Engineer: The target is methyltransferase-like protein 9 from a flatworm, possibly just one domain of it.

Target sequence: MFVLSSKQFASLLSIEAGFQYESLLDLGAGDGMVTQKMAVFFHHVYVTEVSRPMCWRLREHGFTVLDADTWELDPPPSDDGSDTNPVPKRFDVISCLNLLDRCDAPLTMLKRIAGALKPRTGRLVLGIVLPLKQYVETKPDKSASEILDLPDSESWEVQLNHLLSDVLPAAGFELVTWTRVPYLCEGDFTQSFYYLNDLVLVFRVRHTLVIQSGVASPPPTE

Starting binder: GIKLKIKPAAGPYIDLEENTVSIGYMIYDNGKLLVVVTATVDMDDLGKIKFKNVELPPELSDDSKEIIREAIEDVVASGSRDPFDVEVDR

Predicted complex (target, then binder):
Amino acid sequence: MFVLSSKQFASLLSIEAGFQYESLLDLGAGDGMVTQKMAVFFHHVYVTEVSRPMCWRLREHGFTVLDADTWELDPPPSDDGSDTNPVPKRFDVISCLNLLDRCDAPLTMLKRIAGALKPRTGRLVLGIVLPLKQYVETKPDKSASEILDLPDSESWEVQLNHLLSDVLPAAGFELVTWTRVPYLCEGDFTQSFYYLNDLVLVFRVRHTLVIQSGVASPPPTE
Amino acid sequence: GIKLKIKPAAGPYIDLEENTVSIGYMIYDNGKLLVVVTATVDMDDLGKIKFKNVELPPELSDDSKEIIREAIEDVVASGSRDPFDVEVDR
């Protein structure tokens, strides 16, 4: 299981005592155990998860569950008179913890994240185990449609530097800081747990000055 | 020469499997991230700080790599966590 404490999270984001961000989006939140460690720093917590039983548990924790396929499309608040918080168009922090190796289109996911972060102050918190093994549970052959083309190396350092020099910058990200954290895996019959190292990285989106000439976009074709 | 800016990453990392403490660094060339590296200290020899593994990009000359290694070693030995600059030839 990926292990990230509230103190480690605060340190990575340089969160000062008493500070609270407006919004978190935790992608692939699972049962919400790690989400709860981060949630204390946010006024509003949004999550995605494909498992309906896990979505139910996430709602019980008080998190707003967004559709895993369309979360960036600003879906309307839920139902008929419950207290609703409008889904923000952009988030202060988006976390993507041990998800990038398991999603079908990780490069597309990175670009969606970049578009959904606040431009100057938004942060991506990426958790990933290297060396990378992409595995998409929902696909028949378990292979992803998009390959993170990292060097074939047993050195996590070699793969990390390629991730930081090519993959993340191509999606518009700049590294802020990084660390390694312990990752406890449930062991086999002869060992109770394996002790693995996970990488946790913090990125910001490059500030892009896009000056459009005063031409309106063509209307969508019906 | 080229002036590189070197920043420490978030806190030291203890590798219980390797029995080491590692300090990560981010190395920038004119604001662009060039590489991340680690300086690793072996916990088996208390009171002795010695780099085990500082891997630098192969496109840097051997002289430039050595200057960078020595600068990082000096900073680790001093206990400083401040960013610092190093001048090298490409």
């Amino acid at each position: 299981m990926f292990v990230l404490s509230s103190k480690q999270f605060a340190s990575l984001l340089s969160i000062e005592a008493g500070f609270q961000y407006e919004s978190l989006l935790d992608l692939g939140a699972g049962d919400g155990m790690v989400t709860q460690k981060m949630a204390v720093f946010f006024h509003h917590v949004y999550v995605t998860e494909v498992s309906r039983p896990m979505c139910w548990r996430l709602r019980e924790h008080g998190f707003t569950v967004l559709d895993a396929d369309t979360w960036e499309l600003d879906p309307p608040p839920s139902d008929d008179g419950s207290d609703t918080n409008p889904v923000p168009k952009r988030f202060d922090v988006i976390s993507c913890l041990n998800l990038l190796d398991r999603c079908d289109a990780p490069l597309t996911m990175l670009k969606r994240i970049a578009g959904a972060l606040k431009p100057r102050t938004g942060r991506l918190v990426l958790g990933i185990v290297l060396p990378l093994k992409q595995y998409v549970e929902t696909k028949p052959d378990k292979s992803a449609s998009e390959i993170l083309d990292l060097p074939d190396s047993e050195s996590w350092e070699v793969q990390l530097n390629h991730l930081l020099s090519d993959v993340l910058p191509a999606a518009g990200f700049e590294l802020v800081t990084w660390t390694r954290v312990p990752y406890l895996c449930e062991g086999d019959f002869t060992q109770s747990f394996y002790y693995l190292n996970d990488l946790v990285l913090v990125f910001r989106v490059r500030h892009t000055l896009v000056i459009q000439s005063g031409v309106a976009s063509p209307p969508p074709t019906e | 020469g080229i002036k590189l800016k070197i920043k420490p990453a978030a806190g030291p990392y203890i590798d219980l499997e390797e029995n080491t403490v590692s300090i990560g660094y981010m190395i920038y060339d004119n604001g662009k991230l060039l590489v991340v590296v680690t300086a690793t200290v072996d916990m088996d020899d208390l009171g002795k700080i010695k780099f085990k593994n500082v891997e630098l990009p192969p496109e840097l000359s051997d002289d430039s790599k050595e200057i960078i290694r020595e600068a990082i070693e000096d900073v680790v030995a001093s206990g400083s966590r401040d960013p610092f600059d190093v001048e090298v030839d490409r």

Where is the site?

Analyst: It spans a target strand from L175 to R180, the loop residues V181 and P182, and helical residues including S11, L12, E157, V158, L160, N161 and L164. All structures and binding effects here are computed, not measured.

Engineer: Each step mutates the baseline, the best binder so far. What happens with L16Q/G24L? Loop residue L16 rests on target Y195, and strand residue G24 grazes target W178.

Analyst: Predicted binding is sharply reduced, and the variant cannot be placed reliably. Leucine may crowd W178 where glycine leaves room, though the polar replacement at 16 could also contribute.

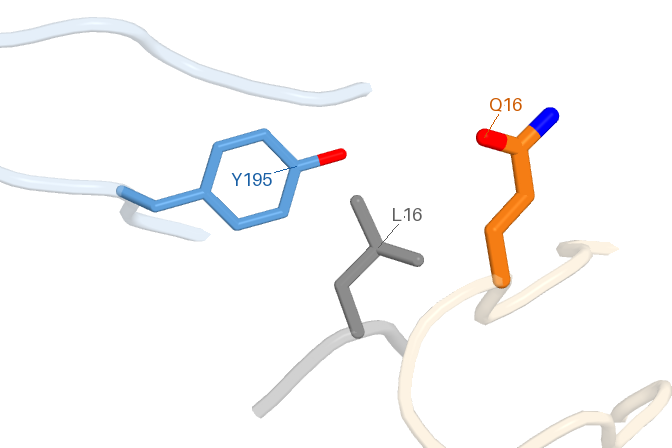
L16Q, overlaid on the baseline pose near target Y195, with the old side chain gray, the new one orange and target residues blue. Throughout, dashed lines are the polar contacts of just the one model drawn; the description keeps to bonds found in a majority of the models.

Engineer: And A9T/V36I? A9 lies against target W178. V36 touches target L160, L164 and W178, and its backbone hydrogen-bonds to N161.

Analyst: This is a much poorer predicted binder. Both positions keep their contacts, I36 also leans on N161, and binder A10 reaches target L12. The contacts don't explain the loss, although both side chains grow beside W178 and may fit awkwardly.

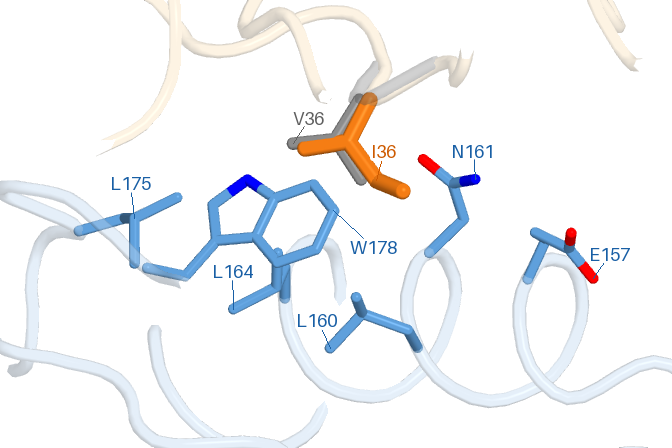
V36I among target L160, N161, L164 and W178.

Engineer: What about G24Y/V36I, which pairs that valine mutation with a ring at the glycine beside target W178?

Analyst: It is predicted to bind far worse. Y24 meets target W156, W178 and R180, hydrogen-bonding to the arginine. But I36 loses target L160, binder M26 loses T177, and binder L33 loses L175. The added bulk may push the binder's sheet out of place.

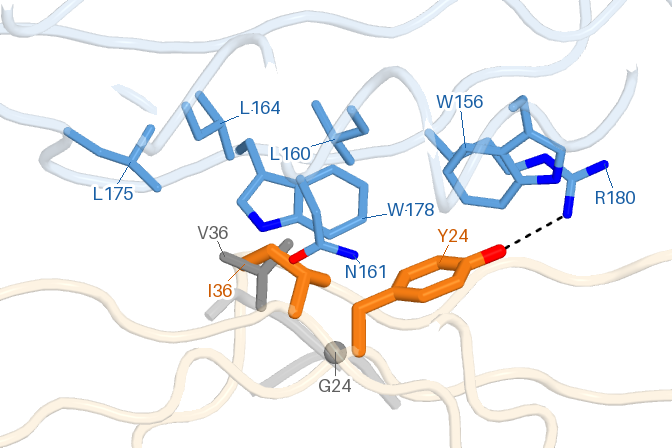
V36I and G24Y with target W156, L164, W178 and R180.

Engineer: In Y25L/L33F, the original tyrosine only brushes target W178, while the leucine sits against target L164 and L175.

Analyst: Predicted binding is essentially unchanged. L25 stays peripheral, F33 keeps L164 but not L175, and binder Y13 loses target V181. Another hydrophobic side chain seems acceptable at 33, but the baseline stays.

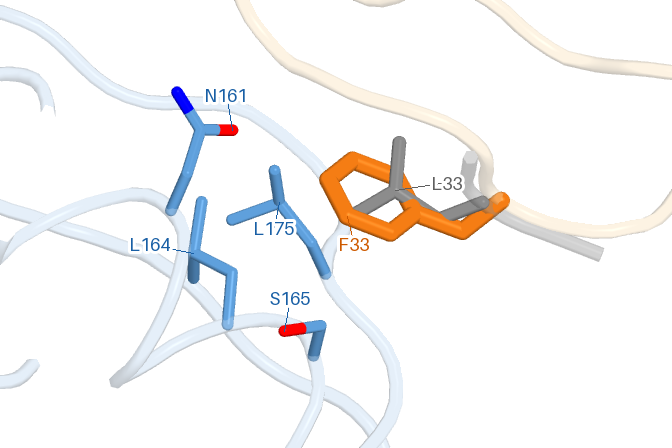
L33F near target L164 and L175.

Engineer: How does M26R/L33A fare? M26 lies across target L175, T177 and W178, next to the leucines that L33 covers.

Analyst: Far worse in the predictions, with no trustworthy binding arrangement. Arginine brings charge to a largely nonpolar patch and alanine covers little of it, so either could be responsible.

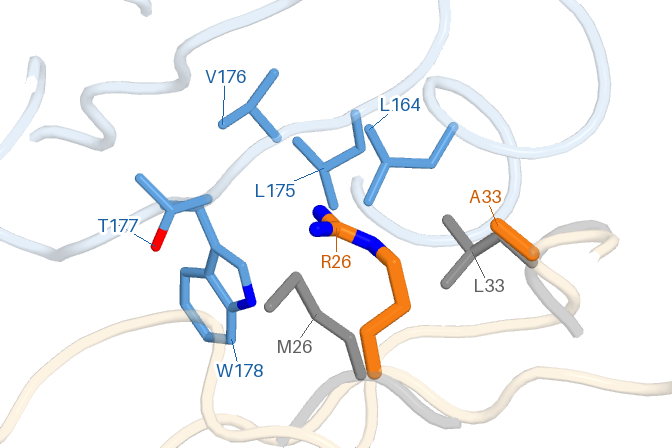
M26R and L33A, overlaid on the baseline pose by target L164, L175, T177 and W178.

Engineer: Take Y13F/V36S. Y13 contacts target R180 and V181 and hydrogen-bonds to N197; V36 nestles among target L160, L164 and W178.

Analyst: Predicted binding is greatly reduced, and how the variant docks is uncertain. Phenylalanine lacks the hydroxyl for hydrogen bonding, while serine puts a small polar group in greasy surroundings. Their effects cannot be separated.

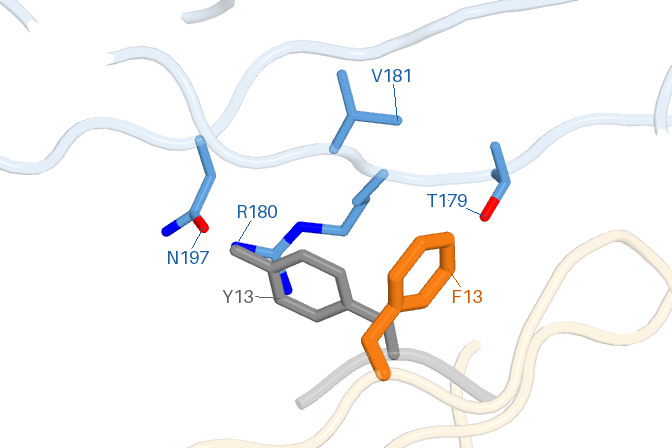
Y13F, overlaid on the baseline pose near target R180, V181 and N197.

Engineer: G11N/Y28H changes two lightly engaged residues: G11 skims target T179, and Y28 skims target L175.

Analyst: The pair is predicted to bind about as well as the baseline and is not kept. N11 hydrogen-bonds to target S11 and, through backbone, to T179, while H28 makes no lasting contact. Such bonds may gain little because they replace bonds to water.

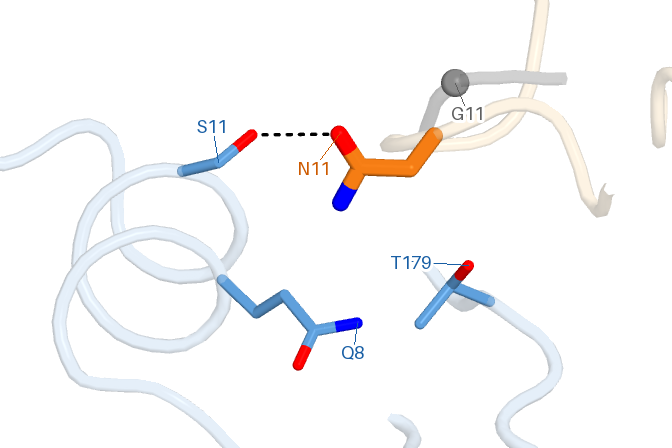
G11N beside target Q8, S11 and T179.

Engineer: What if both A9 and V36, which touch target W178, shrink in A9G/V36A?

Analyst: That gives a much poorer predicted binder with no dependable placement. Removing carbon from both plausibly leaves gaps around the tryptophan, and glycine may also loosen the binder's loop.

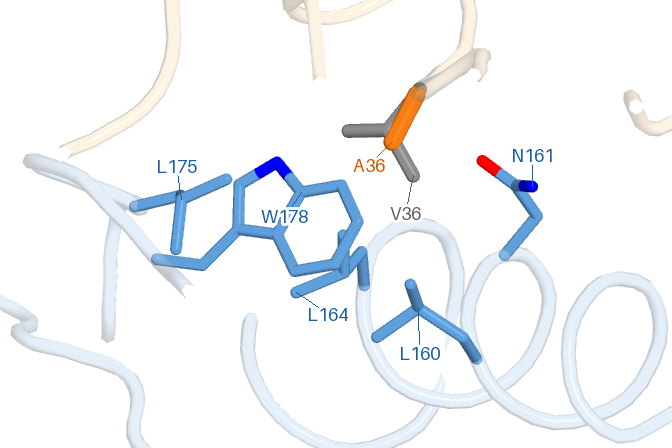
V36A amid target L160, N161, L164 and W178.

Engineer: And V35T/V36G? V35 has only a glancing contact with target N161, while V36 sits in the hydrophobic patch.

Analyst: Again predicted binding is strongly reduced, and no reliable complex emerges. Glycine removes the side chain that meets L160, L164 and W178, and it favors strands less than valine does. That is my likelier cause, though T35 is not cleared.

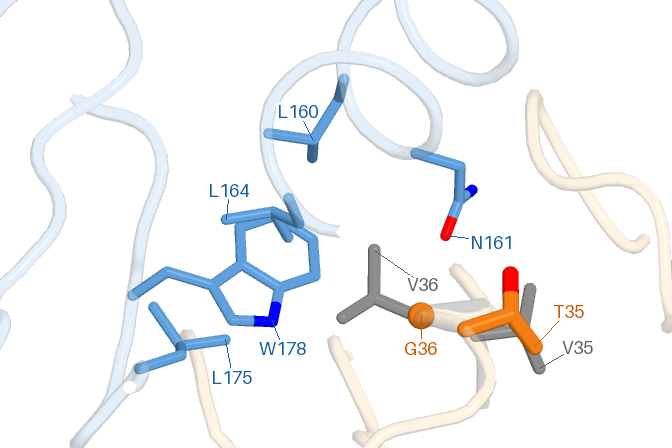
V36G and V35T, overlaid on the baseline pose by target L160, N161, L164 and W178.

Engineer: Y25F/T38S trims two residues near target W178. Y25 hardly reaches it, but T38 rests against it.

Analyst: Predicted binding stays about level, so the baseline holds. F25 remains marginal, S38 has no persistent contact, and binder Y13 loses target V181. The threonine's contact with W178 appears dispensable.

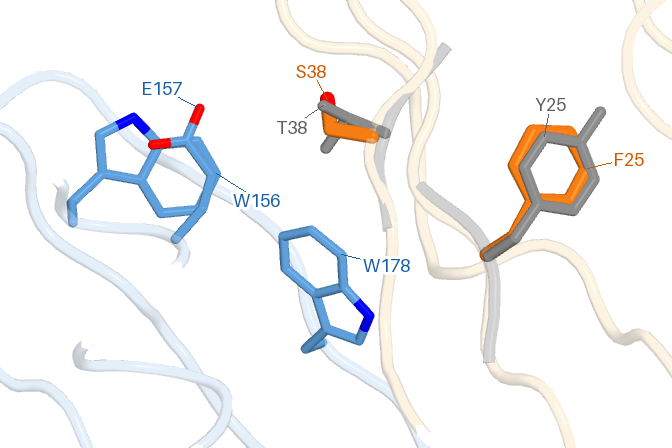
T38S and Y25F near target W156, E157 and W178.

Engineer: What does A9V/Y13R do? The alanine touches target W178, and the tyrosine meets target R180, V181 and N197.

Analyst: The variant is predicted to bind much worse, and its position on the target is unresolved. Branched valine may not fit where alanine does, and arginine at 13 could be repelled by R180.

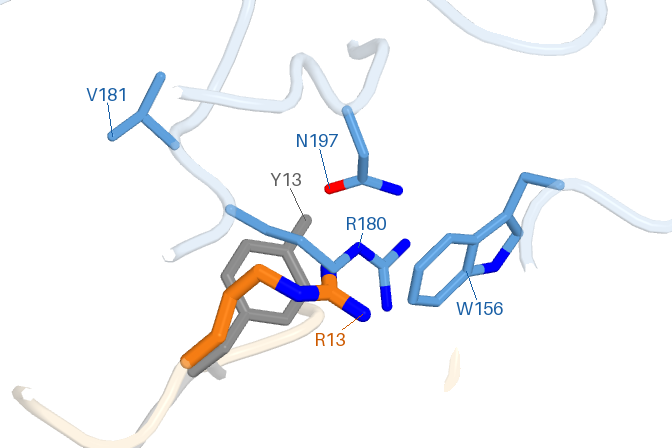
Y13R, overlaid on the baseline pose near target R180, V181 and N197.

Engineer: A9E/G24P replaces the alanine against target W178 and the glycine just within its reach.

Analyst: It is a far poorer predicted binder, lacking any convincing docked structure. Glutamate puts a long, charged side chain where a methyl group sat. Proline has no backbone NH and may disrupt the binder's strand.

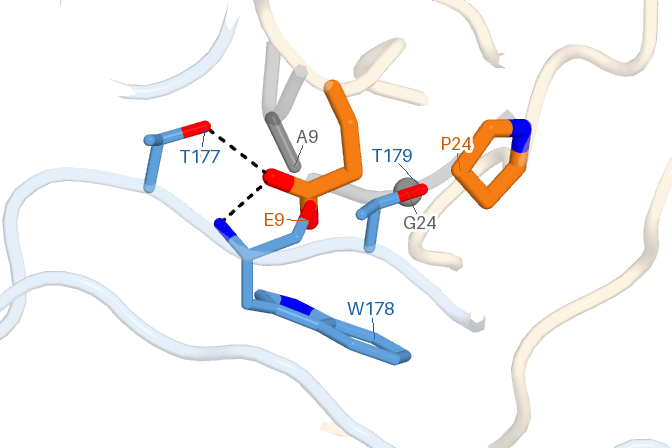
A9E and G24P by target T177, W178 and T179.

Engineer: How about A9L/G11I, adding hydrophobic bulk where A9 meets target W178 and G11 brushes target T179?

Analyst: Predicted binding is reduced by a wide margin. L9 still touches W178, and I11 only grazes target S11 and T179. Between them, binder A10 loses its backbone hydrogen bonds to target T177 and W178. I infer that the larger neighbors pry this loop off the target strand.

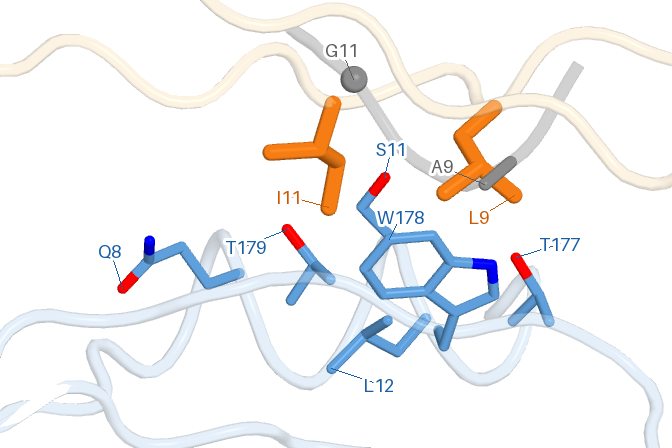
A9L and G11I with target S11, T177, W178 and T179.

Engineer: Consider Y13L/V35Y. Y13 has its three target partners, R180, V181 and N197, and V35 is at the fringe of target N161.

Analyst: This one is predicted to bind worse, though the drop is less severe. L13 retains only R180, while Y35 now lies against N161. Losing the tyrosine's reach and hydrogen bond may outweigh that gain, or Y35 may itself be unfavorable.

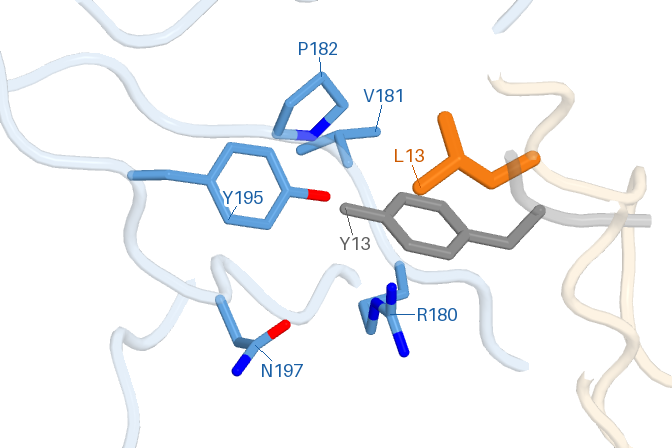
Y13L near target R180, V181, P182 and N197.

Engineer: In G24A/V37L, both original residues make only faint contact with target W178. What follows?

Analyst: Predicted binding is reduced. A24 now presses on W178, while L37 stays marginal. Even a methyl group may be too much at 24, consistent with the heavier losses in pairs carrying leucine, tyrosine or proline there. V37L could share the blame.

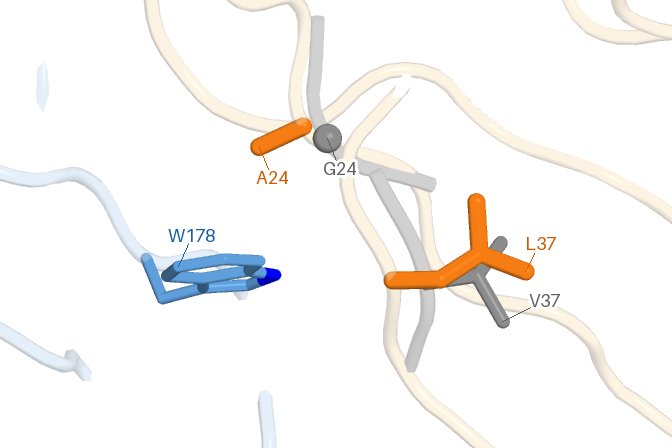
G24A and V37L beside target W178.

Engineer: A9L/V35L brings back leucine for the alanine on target W178, this time also replacing the valine that skirts target N161.

Analyst: The result is a much poorer predicted binder that cannot be positioned with confidence. Every pair altering A9 has lost heavily, whatever the partner, suggesting a tight size requirement there.

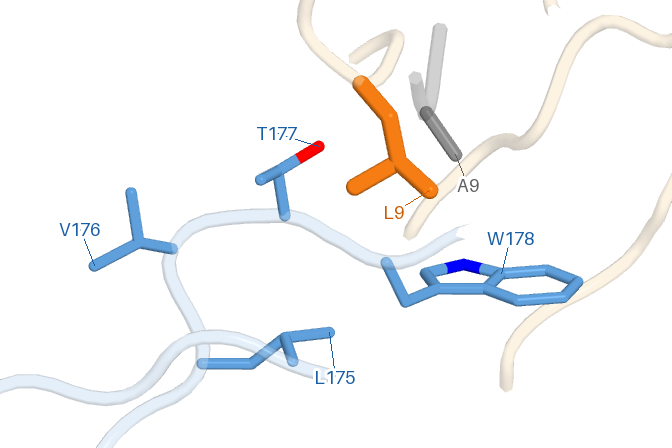
A9L along target L175, V176, T177 and W178.

Engineer: What about G47S/K52D? Both are loop residues with no stable target contact.

Analyst: Predicted binding is improved, and this becomes the baseline. S47 stays off the target, while D52 contacts target E157. Binder N53 gains a hydrogen bond to target S155, and binder V54 meets target V158, although V36 loses L160 and L164.

D52 and E157 are both negative, so their charges don't explain the gain. The loop may settle closer to the target helix, but neither mutation can be credited alone.

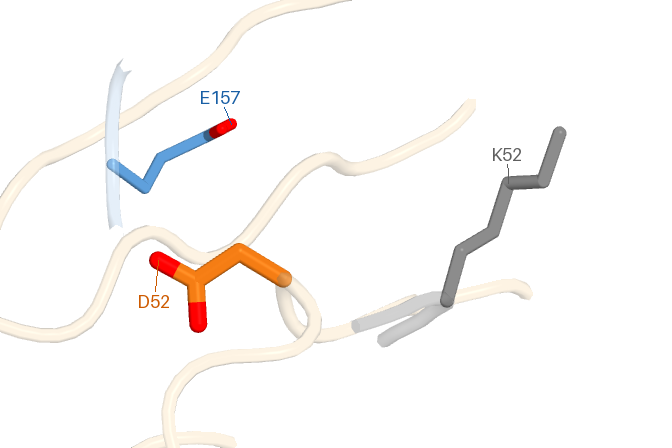
K52D beside target E157, with the old binder overlaid on the new pose.

Engineer: With those carried forward, what does P12E/L16P do? In this baseline, neither loop residue touches the target consistently.

Analyst: It is a better predicted binder and takes over as the baseline. Neither E12 nor P16 makes a lasting contact, and binder N53 loses its bond to target S155, so contacts offer no explanation. Removing one proline and adding another may change the shapes favored by the segment carrying Y13.

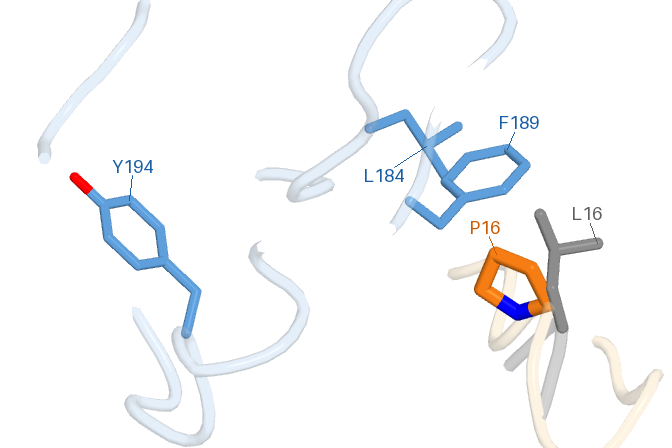
L16P with target L184, F189 and Y194.

Engineer: Which design is best overall?

Analyst: The one carrying P12E/L16P/G47S/K52D. It is predicted to bind far better than the start, with a confidently modelled interface.

Final binder: GIKLKIKPAAGEYIDPEENTVSIGYMIYDNGKLLVVVTATVDMDDLSKIKFDNVELPPELSDDSKEIIREAIEDVVASGSRDPFDVEVDR

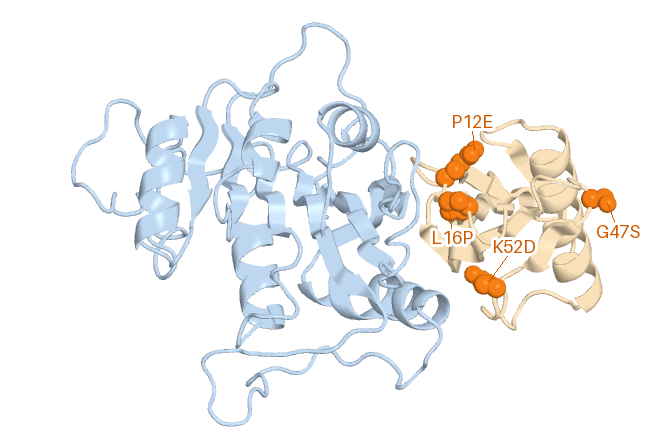
The final complex, with the target pale blue, the binder pale orange and side chains that differ from the start as orange spheres.

Engineer: So what does this target want from a binder?

Analyst: The predictions favor a close fit around target W178, though every mutation came paired, so individual preferences are inferences. Binder A9 supplies a methyl group, A10 hydrogen-bonds through its backbone to target T177 and W178, and G24 leaves room.

Hydrophobic M26, L33 and V36 together cover target L164, L175 and W178. Phenylalanine seems tolerable at 33, whereas valine looks best at 36, whose backbone also bonds to target N161. Tyrosine is favored at 13, where it ends up against target R180 and P182. Binder D52 and V54 extend the interface to target E157, with V54 also on V158, though nothing shows that 52 needs a negative charge.

The predictions argue against resizing A9 or V36, filling the space at G24, and putting charged or small polar groups into the hydrophobic patch. They favor preserving that core and varying the loops around it, where both improvements arise.